# Side-chain changes in a nanobody designed against a bacterial SgcJ/EcaC family oxidoreductase

The site on this bacterial SgcJ/EcaC family oxidoreductase posed a mixed chemical problem. A stretch of strand carrying glutamates and valines lay beside a helical surface of leucines, serines and further acids, so a binder had to accommodate charge, exposed backbone and nonpolar patches together. Every structure here was a model of the two proteins in complex, and every outcome a prediction rather than a measurement.

Target sequence: MAVEKLYDDAWNQGDAGMLSSFFTPDAVIINPHGEVVEGRDEFKDLMGSLFLSRFKGSIHESKILRIHFLQGGVAVVDGEATVTEMSEQGDRSVTVVRFTDVMVKDSGRWLISDTRAYVFAPNQQS

Starting nanobody: QVQLQESGGGLVQAGGSLRLSCAASGSDGDIPMMGWYRQAPGKQRELVAHSPDEGRIFYADSVKGRFTISRDNAKNTVYLQMNSLKPEDTAVYYCNALVQRENRILKFYWGQGTQVTVSS

Residues were numbered sequentially along each chain, not by an antibody convention. All changes were in the binder, and each mutant was made from, and compared with, the current lead, initially the starting nanobody.

## 1. Phe58Ile

Phe58Ile was predicted to be harmless. The CDR2 phenylalanine had rested against target Ser53 and Arg54, whereas isoleucine made no lasting contact. That packing therefore seemed dispensable, but with no gain, the current lead kept Phe58.

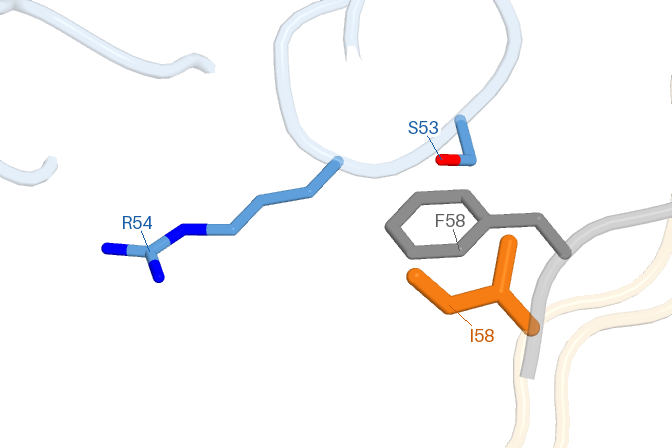
Phe58Ile near target Ser53 and Arg54, with the old side chain gray, the new one orange and target residues blue. Dashes in these pictures mark polar contacts in a single prediction; the description keeps to bonds found in a majority of the models.

## 2. Arg104Glu

Arg104Glu was predicted to be very harmful and was discarded. In CDR3, Arg104 had hydrogen-bonded to the backbone of target His33, lain against Gly34 and paired backbone to backbone with Val36. The mutant could not be placed reliably on the target, possibly because it brought a carboxylate close to target Glu35.

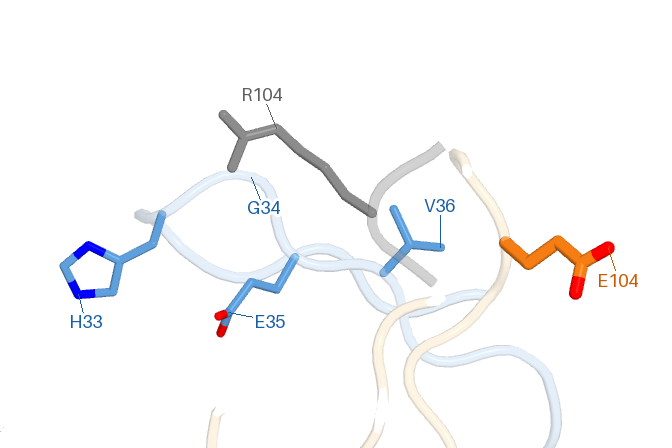
Arg104Glu, overlaid on the earlier pose, with target His33, Gly34, Glu35 and Val36.

## 3. Arg56Leu/Ile105Asp/Leu106Val

The prediction for Arg56Leu/Ile105Asp/Leu106Val was strongly harmful, and none was kept. Arg56 in CDR2 had touched target Glu88. In CDR3, Ile105 had covered target Val36 and Glu38, while Leu106 lay against Glu35 and hydrogen-bonded through its backbone to Val36. No dependable complex emerged. An aspartate facing Glu38 was a plausible cause, although it was not tested alone.

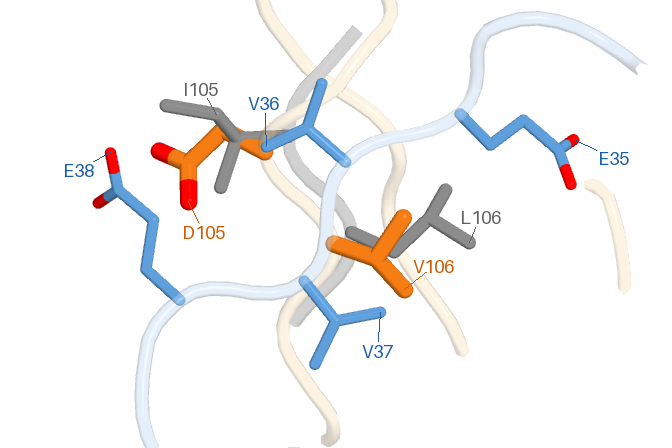
Leu106Val and Ile105Asp, overlaid on the earlier pose, with target Glu35, Val36, Val37 and Glu38.

## 4. Leu106Ile

Leu106Ile was predicted to be helpful and entered the current lead. Isoleucine preserved the contact with target Glu35 and the backbone bond to Val36, and also reached Val37. The extra nonpolar packing probably contributed, as may the preference of β-branched residues for an extended backbone.

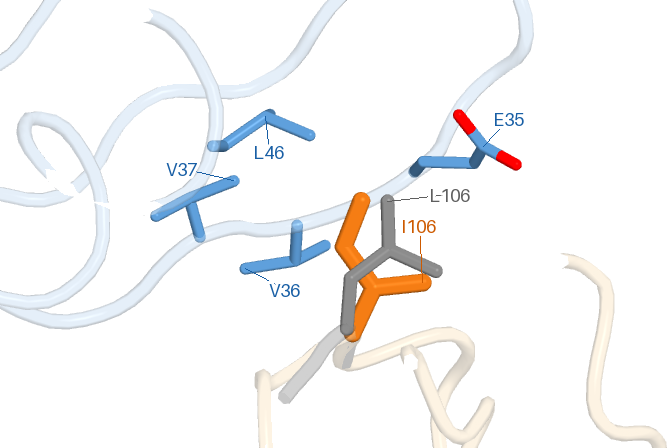
Leu106Ile with target Glu35, Val36, Val37 and Leu46.

## 5. Arg104Trp/Ile105Lys/Ile106Met

Together, Arg104Trp/Ile105Lys/Ile106Met were predicted to be severely harmful and were dropped. They replaced the whole segment that ran along the target from His33 to Glu38, including Arg104, now also bonded to the Gly34 backbone. The binding position became uncertain. A bulky indole or the loss of both isoleucines might have disturbed strand pairing, but the effects were inseparable.

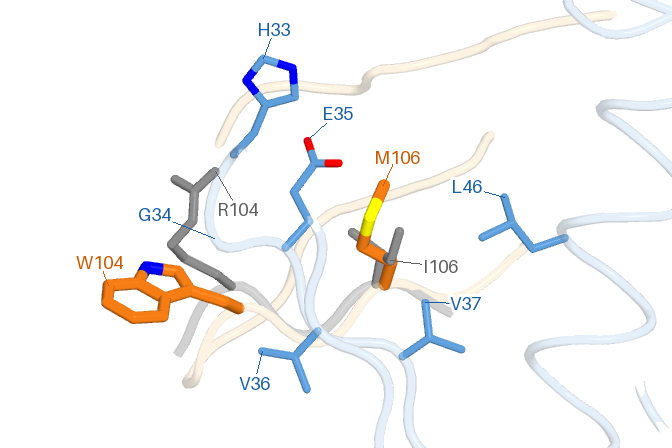
Arg104Trp and Ile106Met with target His33 through Val37 and Leu46.

## 6. Ile105Gly

On its own, Ile105Gly was predicted to be highly harmful, so Ile105 stayed. Glycine removed the side chain that had covered target Val36 and Glu38, and no credible arrangement of the complex remained. It probably also loosened the loop between the two residues that bonded to the Val36 backbone.

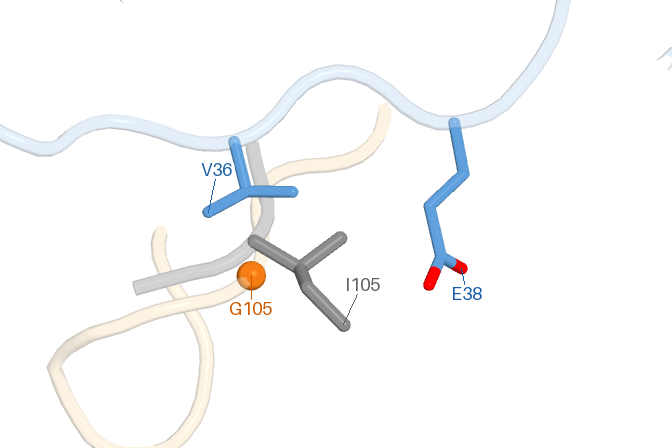
Ile105Gly, overlaid on the earlier pose, with target Val36 and Glu38.

## 7. Leu98Phe/Ile105Val/Ile106Glu

Leu98Phe/Ile105Val/Ile106Glu was also predicted to be very harmful and was set aside. Leu98 in CDR3 had only grazed target Leu46, while the two isoleucines had spanned Glu35 to Glu38. The mutant's placement was too uncertain to read contacts. Glu106 was a reasonable suspect, since it put an acid where a hydrocarbon had met Glu35 and Val37, but the other changes could have contributed.

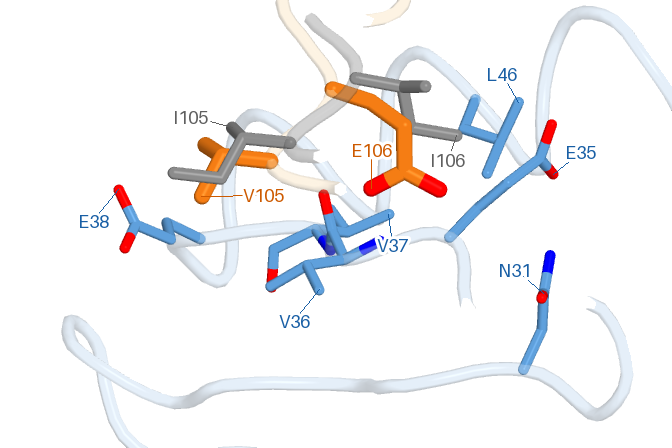
Ile106Glu and Ile105Val, overlaid on the earlier pose, with target Asn31, Glu35 through Glu38, and Leu46.

## 8. Arg56Asn/Phe58Arg/Gln100Lys

Arg56Asn/Phe58Arg/Gln100Lys was predicted to be harmless, leaving the current lead unchanged. Asn56 gave up the salt bridge that Arg56 had by then formed with target Glu88. Arg58 took over that pairing and hydrogen-bonded to the Ser53 backbone, but lost the phenylalanine's contact with Arg54. In CDR3, Lys100 turned a glancing contact with target Glu35 into a salt bridge. Gains and losses may have cancelled.

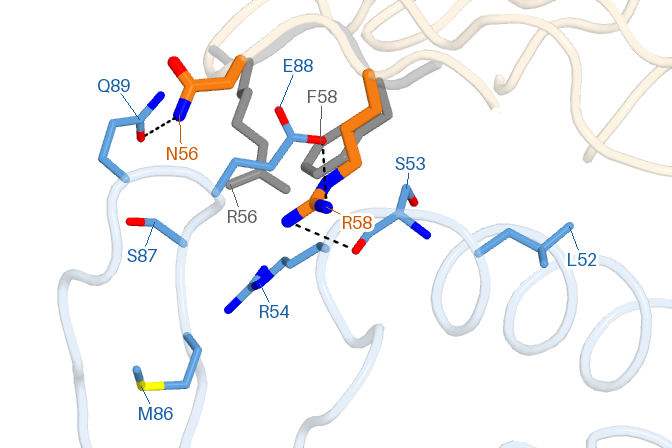
Phe58Arg and Arg56Asn with target Leu52 through Arg54 and Met86 through Gln89.

## 9. Met33Ala/Phe58His/Arg104Tyr

A strongly harmful effect was predicted for Met33Ala/Phe58His/Arg104Tyr, which was not retained. Met33 in CDR1 had only brushed target Ser49, and Phe58 had already tolerated replacement. Suspicion thus fell on Tyr104, whose ring might not reproduce arginine's hydrogen bonds to the target backbone at His33 and Gly34. Without a trustworthy complex, this remained conjecture.

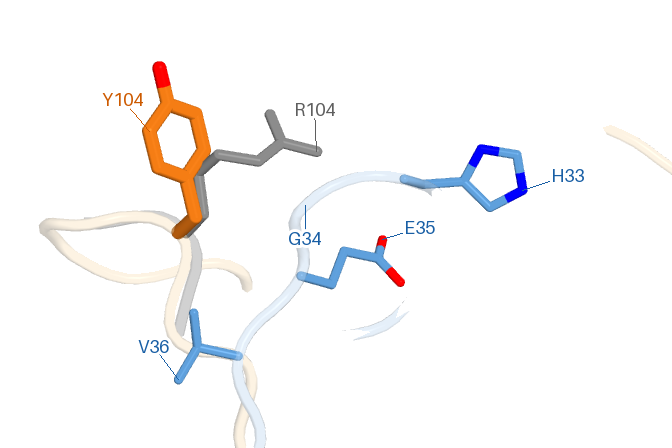
Arg104Tyr with target His33, Gly34, Glu35 and Val36.

## 10. Pro52Leu/Gln100Lys/Arg104Asn

Pro52Leu/Gln100Lys/Arg104Asn was predicted to be helpful, and all three changes were carried forward. Lys100 lay against target Glu35 and formed a salt bridge with it. Asn104 lost the bond to His33 but kept those to the Gly34 and Val36 backbones, suggesting that a small neutral amide could serve here. Binder position 52, in CDR2, had no stable contact before or after. Elsewhere, binder Leu98 settled onto target Leu46, and binder Arg56 approached the like-charged target Arg54. No single change could be credited.

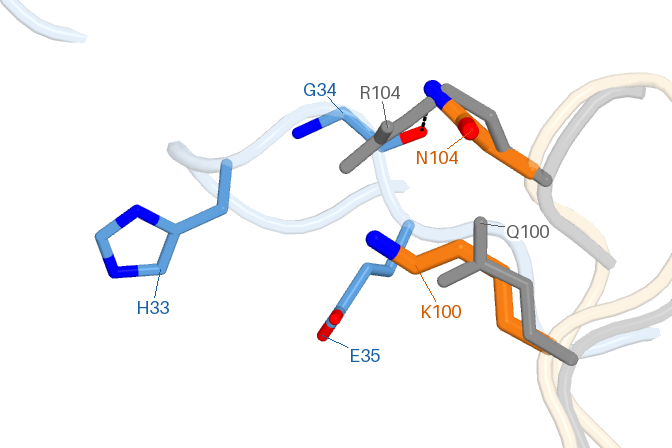
Arg104Asn and Gln100Lys with target His33, Gly34 and Glu35.

## 11. Ile105Glu

Ile105Glu was predicted to be harmful and was not adopted. The packing against target Val36 and Glu38 disappeared, and the new carboxylate sat close to that of Glu38. Lost coverage and charge repulsion together offered a likely explanation.

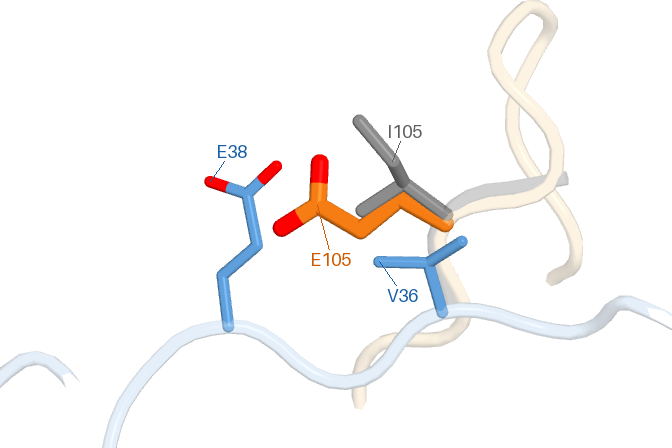
Ile105Glu with target Val36 and Glu38.

## 12. His50Phe/Lys100Arg/Asn104Asp

For His50Phe/Lys100Arg/Asn104Asp, the predicted effect was severely harmful, and the current lead stood. His50 in CDR2 had hydrogen-bonded to target Ser49 and Ser53, whereas phenylalanine merely touched Ser49. Asp104 retained backbone pairing with Val36 but lost its hold on Gly34, consistent with aspartate lacking the amide's hydrogen-bond donor. Arg100 preserved the Glu35 salt bridge, so the lost hydrogen bonds seemed the likelier cause. A new salt bridge from binder Asp61 to target Lys56 did not compensate.

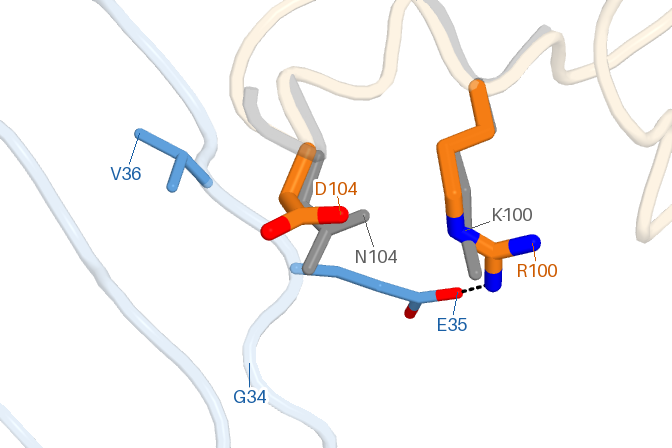
Asn104Asp and Lys100Arg with target Gly34, Glu35 and Val36.

## 13. Asp28Ile/Ile105Arg/Phe108Leu

Asp28Ile/Ile105Arg/Phe108Leu was predicted to be very helpful and became the current lead. Arg105 gave up contact with target Val36 but lay along Glu38 and formed a salt bridge with it. In CDR3, Phe108 had touched target Ser49 and made a backbone hydrogen bond to Glu42, while the smaller leucine rested on Asp45 instead. Binder His50 released Ser49, and framework Tyr37 bonded to that serine's backbone and packed against it and target Leu52. Position 28 in CDR1 made no persistent contact either way. Charge pairing and repacking at the helix may both have contributed, but neither was isolated.

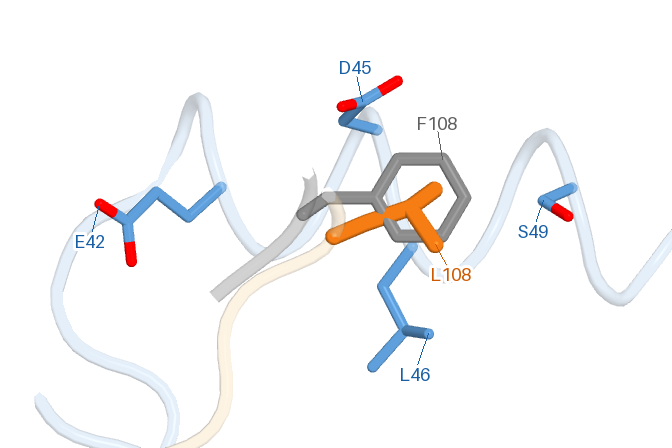
Phe108Leu with target Glu42, Asp45, Leu46 and Ser49.

## 14. Leu52Glu/Asn104Leu/Lys107Tyr

Leu52Glu/Asn104Leu/Lys107Tyr was predicted to be highly harmful and was discarded. Leu104 still touched target Gly34 and paired with Val36, but the hydrogen bond to Gly34 was gone. In CDR3, Lys107 had rested on target Glu42, whereas tyrosine only skimmed Glu38. Binder position 52 remained at the fringe of target Arg54. Binder Tyr37 also lost its packing on Ser49, and His50 its bond to Ser53, suggesting that the disturbance spread across the interface.

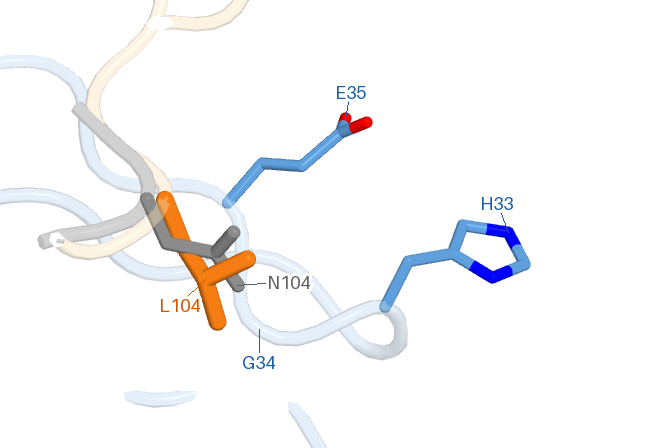
Asn104Leu with target His33, Gly34 and Glu35.

## 15. Arg56Tyr

The single change Arg56Tyr was predicted to be very harmful, so arginine remained. Tyrosine relieved the like-charge approach to target Arg54 and made no lasting contact of its own. The contacts did not explain this result.

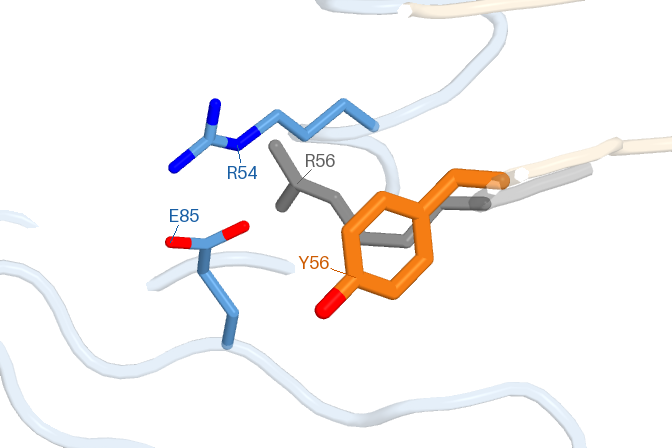
Arg56Tyr with target Arg54 and Glu85.

## The final design and the target's preferences

Mutant 13 was the best design overall, with a confidently modelled interface and a predicted large improvement over the start. It carried Asp28Ile/Pro52Leu/Gln100Lys/Arg104Asn/Ile105Arg/Leu106Ile/Phe108Leu.

Final nanobody: QVQLQESGGGLVQAGGSLRLSCAASGSIGDIPMMGWYRQAPGKQRELVAHSLDEGRIFYADSVKGRFTISRDNAKNTVYLQMNSLKPEDTAVYYCNALVKRENNRIKLYWGQGTQVTVSS

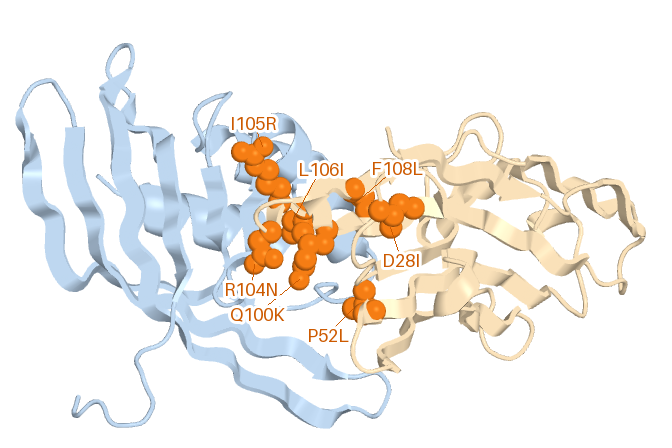
The final complex, with the target pale blue, the binder pale orange and side chains that differ from the start as orange spheres.

The predictions favored a CDR3 that paired with the target strand, binder positions 104 and 106 both bonding to the Val36 backbone. Position 104 suited a hydrogen-bond donor, asparagine or arginine, and 106 suited isoleucine against Glu35 and Val37. The best design met the flanking acids with positive charges, Lys100 at Glu35 and Arg105 at Glu38, although neither was tested alone and a mutant containing Lys105 fared badly.

On the helical side, the favored arrangement placed binder Leu98, Met33 and Leu47 against target Leu46, Leu50 and Leu52, respectively, and Leu108 against Asp45. Polar groups on binder Tyr37, Asn96, His50 and Trp110 engaged target Ser49, Ser53 and Asp45. Position 58 tolerated some variation.

The predictions argued against acids at binder positions 104 to 106, glycine at 105 and tyrosine at 56. Less certainly, because they appeared only alongside other changes, aromatic or aliphatic residues at 104 and phenylalanine at 50 were also disfavored.